# Side-chain swaps in a minibinder against a bacterial DUF3291 protein

The binder covers a mixed surface on its target, a bacterial DUF3291 domain-containing protein: a hydrophobic helical patch, a neighbouring group of basic side chains, and adjoining strands and loops. It is a 72-residue minibinder that meets this surface mainly through two helices and a C-terminal tail.

Target sequence: MPLAQLNISRMLAPDINHPIMADFVAQLDTINQLAEQSDGFIWRLTGDGNDATSLRPFDDERIIVNMSVWASVEQLQAFVFKSNHTAVMKDRRKWFEKPEQIMTVLWWIPTGHVPTVDEAKERLNQLNTNGPGPFAFTFRDVWPEPVETNFM

Starting binder sequence: LPPGFDTDVQEDRLVRLYEQIVALLAREEAELEAAGGDAGRRRVRRRYADRLAELKRQFFPIVQYFAIPAGV

Computed backbone of the complex, before any changes:
Amino acid sequence: MPLAQLNISRMLAPDINHPIMADFVAQLDTINQLAEQSDGFIWRLTGDGNDATSLRPFDDERIIVNMSVWASVEQLQAFVFKSNHTAVMKDRRKWFEKPEQIMTVLWWIPTGHVPTVDEAKERLNQLNTNGPGPFAFTFRDVWPEPVETNFM
Amino acid sequence: LPPGFDTDVQEDRLVRLYEQIVALLAREEAELEAAGGDAGRRRVRRRYADRLAELKRQFFPIVQYFAIPAGV
């Protein structure tokens, strides 16, 4: 089964077009292109452009999202180290608030399913409320994919 | 957040772990390119496996708190 991933961050700036966000925005096309070229990449969420930064799926308009689908957890994990995330990690306090919760959620989806933002929000909420489990988990506590029994 | 989770300390640790993993993977890739055939490549992968696994075991529990807004 494919793996879905959502992560969120809350901007320090009021919107993505604020000058302090420019260096972050400048990195997106390169990182997203590397994702699309990586083994196991299936799909990523986009808005009006080539990234998801135009989307406002939460009431809090300063929250931005990144969502993608991968063939396996291992291929997503490998991508984490193939991209230039060091600069984004080191400079993230220029752009985003310190986290106050788990900011990344993983879950299994049926082959060919395209996850919705509403689906992802519920999975993140379940993870932060109940901890890792079969319906929402993390890189620390990877849950095994469900067994499809209706075929047997 | 977990008790005792210092965001500044953990973010610095995350960056250091990332850099160590990337450097080790680059070294492994160079040895894989020099390896003679599938058996040689398997020996190279075994040589790096334990250290990479240990570093990743430390890395991934931290990264869940520090979402990577582009490309993860």

All structures here are computer models, and every effect on binding is predicted from them rather than measured. Each step makes one or more swaps in the running best and is compared with it.

## The helices over the hydrophobic patch

Step 1 is Y18F/F59H. Binder Y18 hydrogen-bonds to the backbone of target V80, S83 and H85 and also touches F81, T86 and M89, while binder F59 rests on target V80, F81 and M89. Computed binding goes down sharply, and the starting design is kept. The variant cannot be placed reliably on the target, so its contacts offer no explanation, and neither swap can be blamed alone.

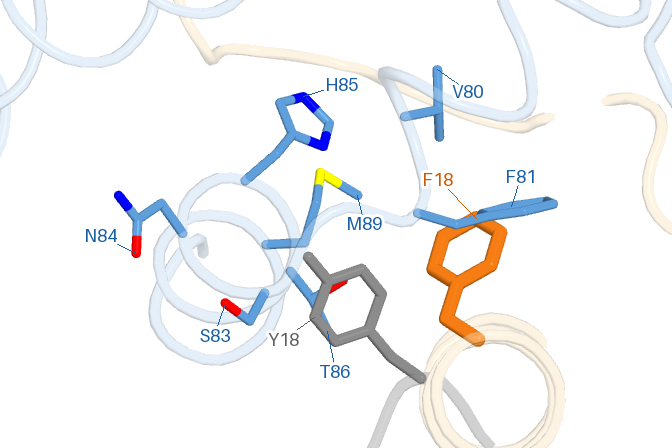
Y18F near target V80, F81, H85 and M89, with the old side chain gray, the new one orange and target residues blue. These views use one predicted model apiece and draw its polar contacts as dashes; a bond that most other predictions lack is treated as absent in the text.

Step 2, F60W, enlarges a ring that lies against target Q77, F81 and F139. Predicted affinity increases, and the variant becomes the running best. The tryptophan keeps those neighbours and also reaches target V80, although binder Y18 loses its hydrogen bond to target H85. The broader indole probably covers the hydrophobic surface more completely.

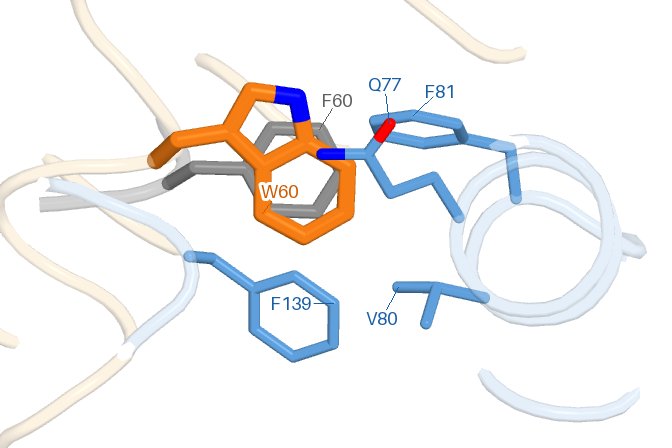
F60W with target Q77, V80, F81 and F139.

Step 3 makes Y18F alone, removing a hydroxyl that now bonds to the backbone of target V80 and K82. The variant scores level with the running best and is not kept. Phenylalanine retains the ring's contacts with target V80, F81, H85, T86 and M89, so the hydroxyl appears dispensable. The loss in step 1 therefore more likely comes from F59H or from the combination.

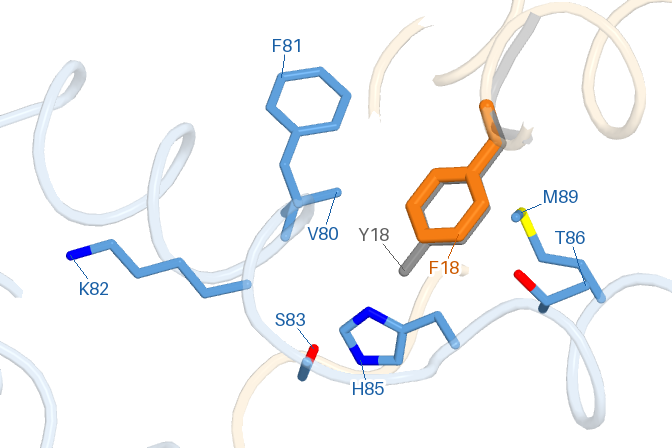
Y18F with target V80, F81, K82, H85, T86 and M89.

In step 4, F59A removes the ring that covers target V80 and F81. Predicted affinity is lower, and the swap is dropped. Alanine reaches only F81, and binder Y18 and L25 lose a hydrogen bond to target V80 and a contact with F81, respectively. The ring plausibly both buries the patch and steadies the neighbouring helix.

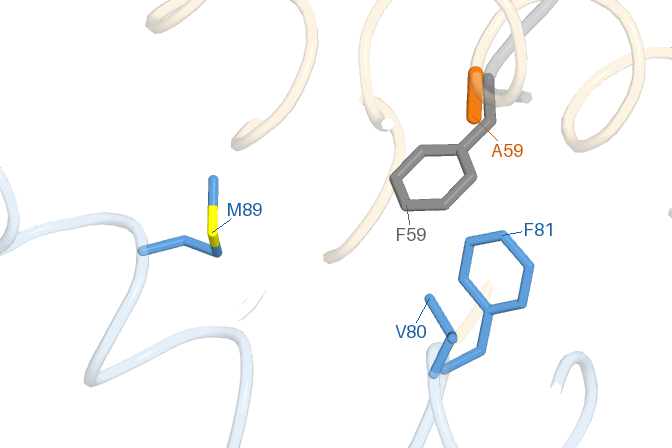
F59A beside target V80, F81 and M89.

## The tail along the strands

Step 5 is A67Y, at an alanine that touches target N7 and bonds through its backbone to target R92. Computed binding is essentially unchanged, so alanine stays. The tyrosine spreads across target N7, I8, S9, F24, I64 and F96 and hydrogen-bonds to N66. There is evidently room for a large ring, but the contacts do not explain why filling it brings no gain.

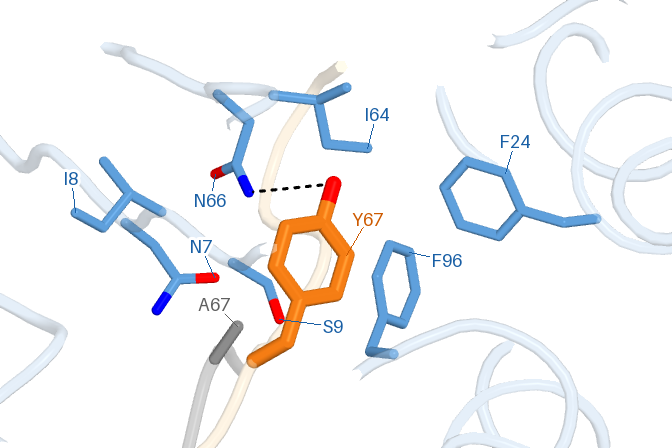
A67Y among target N7, I8, S9, F24, I64, N66 and F96.

Step 6, A67L/A70S, changes the same alanine along with binder A70, which only grazes target residues such as Q5, N66 and F79. Predicted affinity holds steady, and neither swap is retained. Leucine meets target F96, while serine touches target F79 and hydrogen-bonds to Q5, N66 and, through its backbone, S68. These bonds may merely repay the cost of stripping water from polar groups.

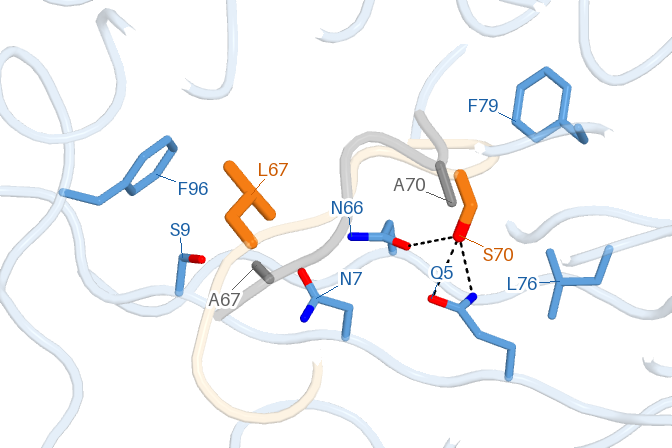
A67L/A70S with target Q5, N7, N66, F79 and F96.

## The patch rim and the basic residues

Step 7, K56W, replaces a lysine that leans on target F81. The variant scores below the running best and is set aside. Tryptophan still touches only F81, so it may add bulk and exposed hydrophobic surface for little return, though the contacts give no clear cause.

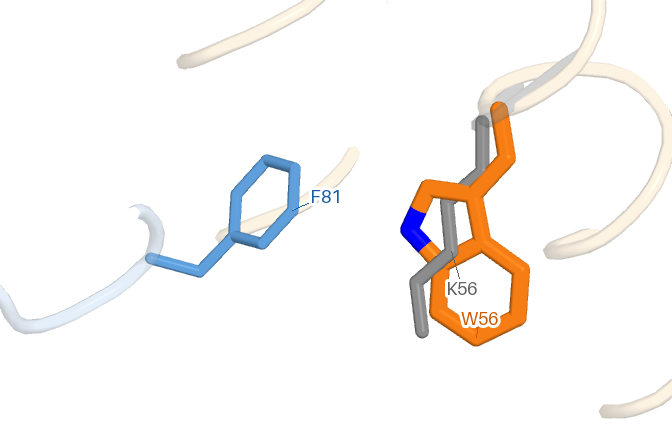
K56W next to target F81.

Step 8, E11K, reverses the charge of a glutamate that forms a salt bridge with target R93. Predicted affinity decreases steeply, and glutamate is kept. No dependable bound arrangement emerges for the variant. The likely cause is electrostatic, since lysine gives up the bridge and brings positive charge close to target R92, R93 and K98.

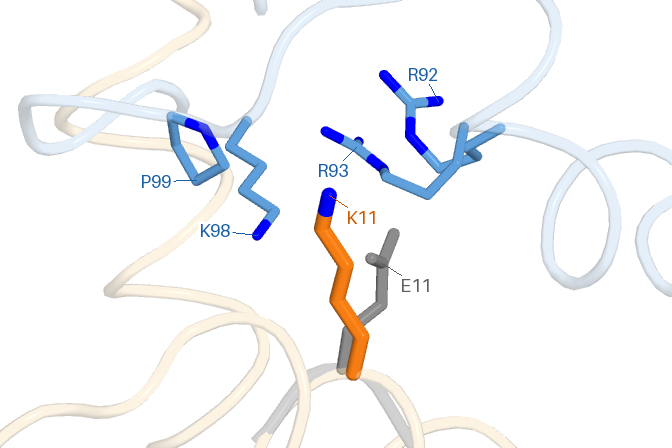
E11K laid onto the earlier design's pose, near target R92, R93, K98 and P99.

## The junction of helix and tail

Step 9 is V63F/I68P. Binder V63 touches target F139, and binder I68 touches target V80 and F139. Computed binding goes up, and both swaps join F60W in the running best. The new phenylalanine spans target V80, M89 and F139, while the proline sits against target V88 and M89. The ring may take over space that isoleucine occupied while proline stiffens the tail, but this step cannot divide the credit.

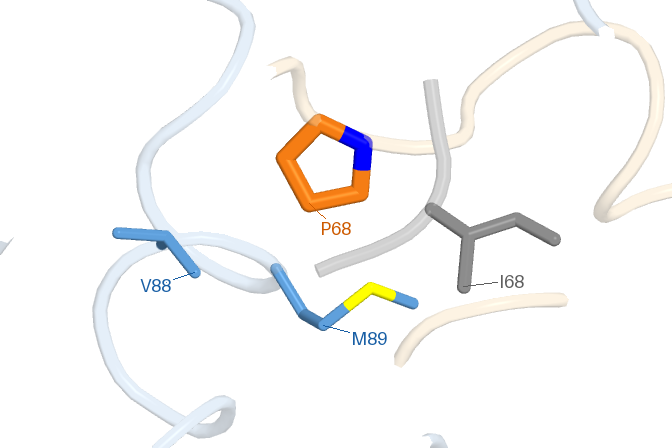
I68P with target V88 and M89, the old binder laid onto the new pose.

## The chain termini and the first helix

Step 10, L1H/V22W, alters a leucine lying on target E100 and a valine lying on target F81 and S83. Predicted affinity decreases, and the pair is discarded. Histidine adds a hydrogen bond to the backbone of target P99, and tryptophan extends to target K82 and N84. Binder F59, however, loses target M89, so the added peripheral contacts may come at the expense of central packing.

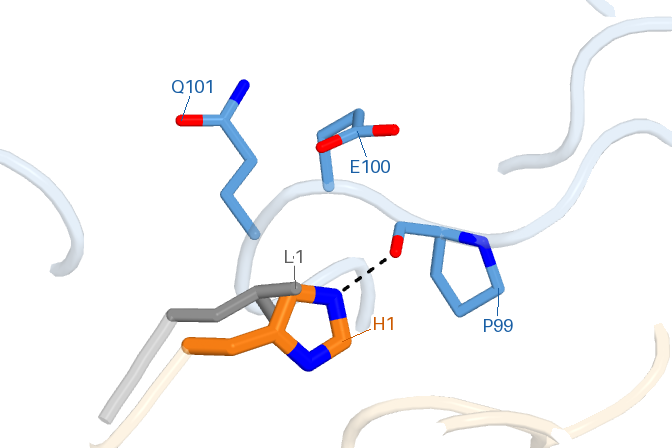
L1H beside target P99, E100 and Q101.

Step 11 is L1H/A67L, at residues touching target E100 and N7, respectively. This pair scores below the running best and is not adopted. Both new side chains keep the same partners, but binder Q64 loses its backbone bonding to target T104, and binder D12 its salt bridge to target R93. Those indirect losses may explain the decline. L1H is shared with step 10 and is thus a suspect, although neither step isolates it.

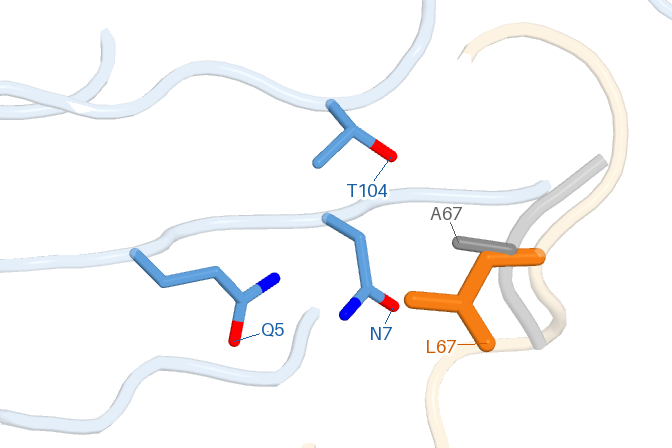
A67L near target Q5, N7 and T104.

Step 12, A67P/P69L, moves a proline within the tail. Binder A67 touches target N7, and binder P69 nestles among target S9, F24, I64 and F96. Predicted affinity is about the same, and the running best stands. The new proline reaches target M103, and the swapped residues make backbone hydrogen bonds to target R92 and N7. Meanwhile binder P68 leaves target V88 and M89, so gains and losses may cancel.

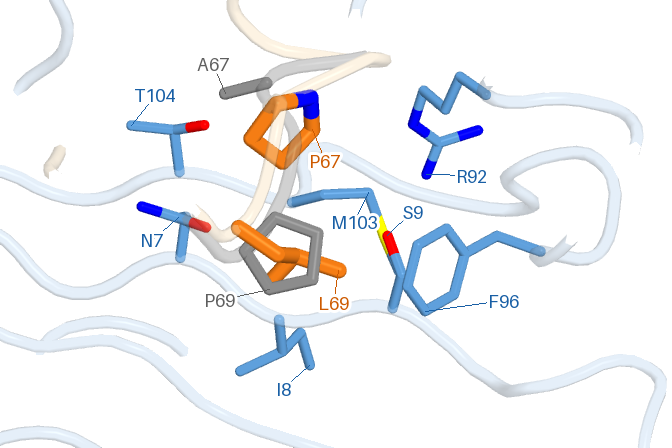
A67P/P69L with target N7, S9, R92, F96 and M103.

Step 13 makes I21Y/V72N. Binder I21 contacts target F81, and the backbone of binder V72 bonds to target N66 and S68. Predicted affinity is much lower, and both swaps are dropped. Tyrosine still meets F81, but the asparagine bonds instead to target N32 and the backbone of V65 and M67. Binder L25 and F63 also lose target F81 and M89, respectively, suggesting a wider disturbance that either swap could cause.

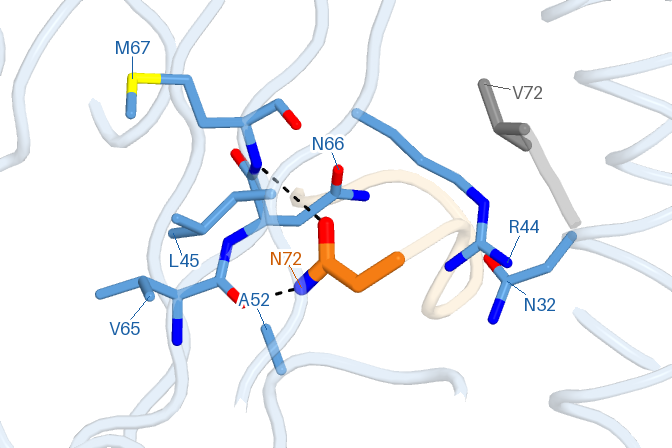
V72N with target N32, A52, V65, N66 and M67, the old binder laid onto the new pose.

In step 14, A67P/A70L replaces the alanine beside target N7 and the one against target F24 and I31. Computed binding shows no clear change, and the alanines remain. Proline adds target M103, and leucine adds target L28 and V88. The extra burial is possibly offset, as binder P68 loses target M89 and binder Q64 loses a hydrogen bond to target T104.

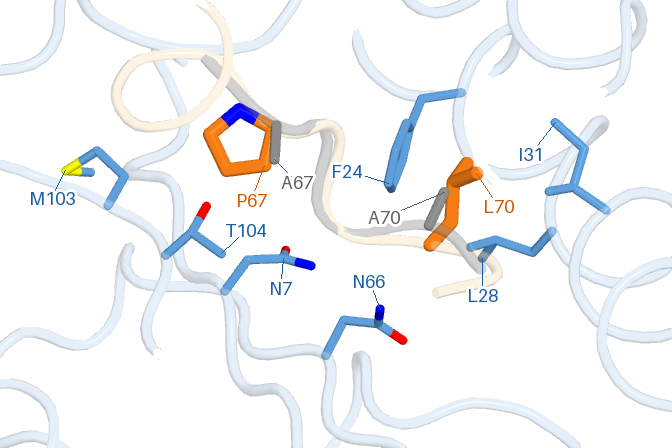
A67P/A70L with target N7, F24, L28, I31 and M103.

Step 15, V72L, lengthens the terminal residue, whose backbone bonds to target N66 and S68. The variant scores on a par with the running best, which keeps valine. Leucine preserves those bonds and adds contact with target Q5 and L76. Backbone attachment may matter more here than side-chain size.

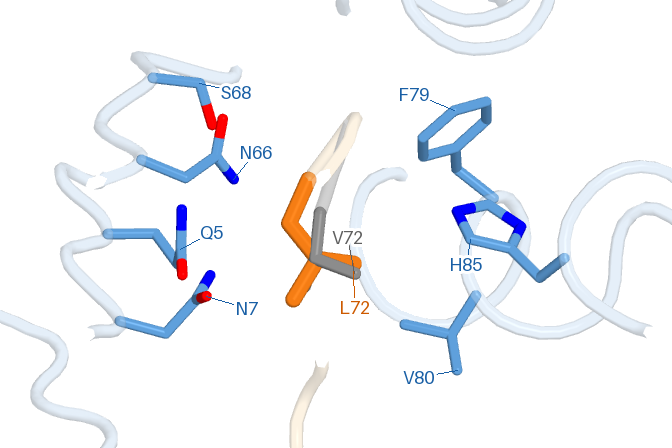
V72L near target Q5, N66 and S68.

## The second helix against the patch

Step 16, F63M, puts a flexible chain in place of the ring spanning target V80, M89 and F139. Computed binding goes down, so phenylalanine is retained. Methionine only brushes target M89, T104 and F139, and binder Q64 loses its backbone pairing with T104 and its contact with target I102. The rigid ring probably fills this site better and helps position its neighbour.

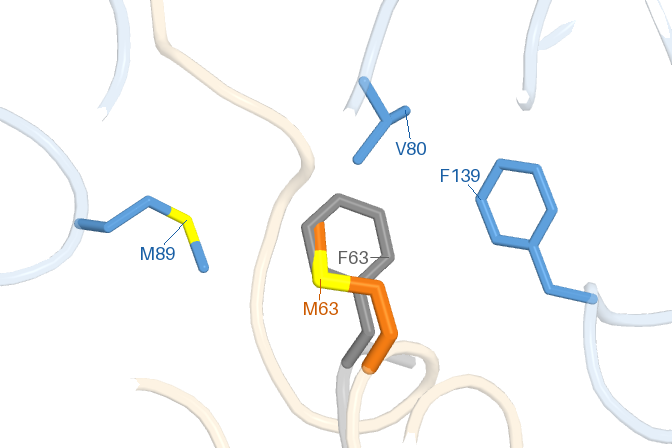
F63M with target V80, M89 and F139.

Step 17, F59Y, adds a hydroxyl to the ring resting on target V80, F81 and M89. Predicted affinity is lower, and the swap is rejected. Tyrosine keeps V80 and F81 but loses M89, as do binder F63 and P68. Together with the alanine and histidine variants, this suggests a site that favors a large, wholly nonpolar ring.

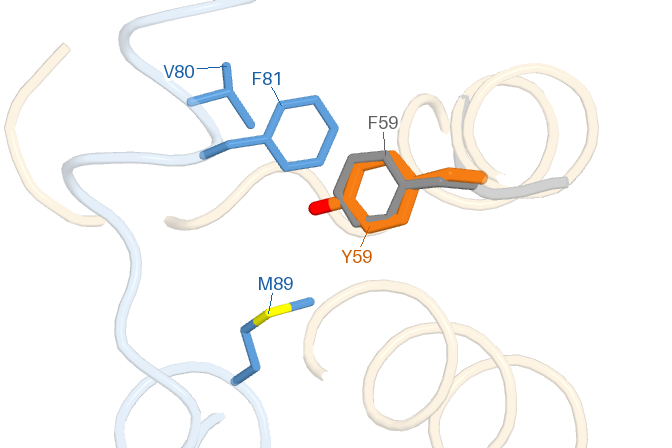
F59Y against target V80, F81 and M89.

Step 18, K56N, shortens and neutralizes the lysine lying on target F81. Computed binding stays about level, and lysine remains. Asparagine scarcely reaches F81, which implies that this contact contributes little, even though the position is less tolerant of bulky tryptophan.

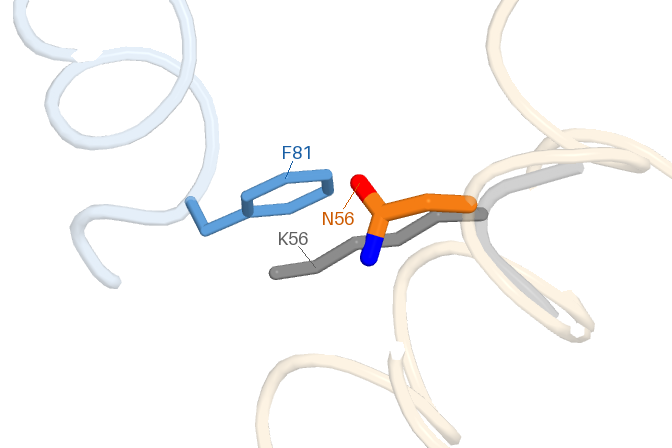
K56N beside target F81.

## The interface as a whole

The best design overall comes from step 9 and carries F60W/V63F/I68P. Its predicted affinity is far higher than that of the start, and its interface is modelled with confidence.

Final binder sequence: LPPGFDTDVQEDRLVRLYEQIVALLAREEAELEAAGGDAGRRRVRRRYADRLAELKRQFWPIFQYFAPPAGV

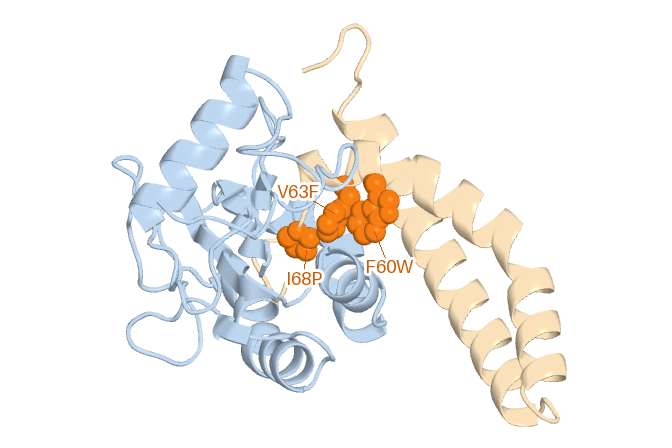
The final complex, with the target pale blue, the binder pale orange and side chains that differ from the start as orange spheres.

The predictions favor an aromatic cluster over target V80, F81, M89 and F139: phenylalanine at binder positions 59 and 63, tryptophan at 60, and either tyrosine or phenylalanine at 18. They also favor an acidic side chain at binder position 11, facing target R93. Binder D8, D12 and E19 form further modelled salt bridges, and binder Q64 pairs with the backbone of target M103 and T104, although none of these is tested directly. Proline at binder position 68 is supported only in combination with F63.

The changes to avoid, by these predictions, are a positive charge at binder position 11, a small or more polar residue at 59, methionine at 63 and tryptophan at 56, along with the pairs L1H/V22W, L1H/A67L and I21Y/V72N. Larger side chains in the tail often add contacts without raising computed binding. On this target, the models chiefly reward close aromatic packing on the hydrophobic patch and a complementary charge beside it.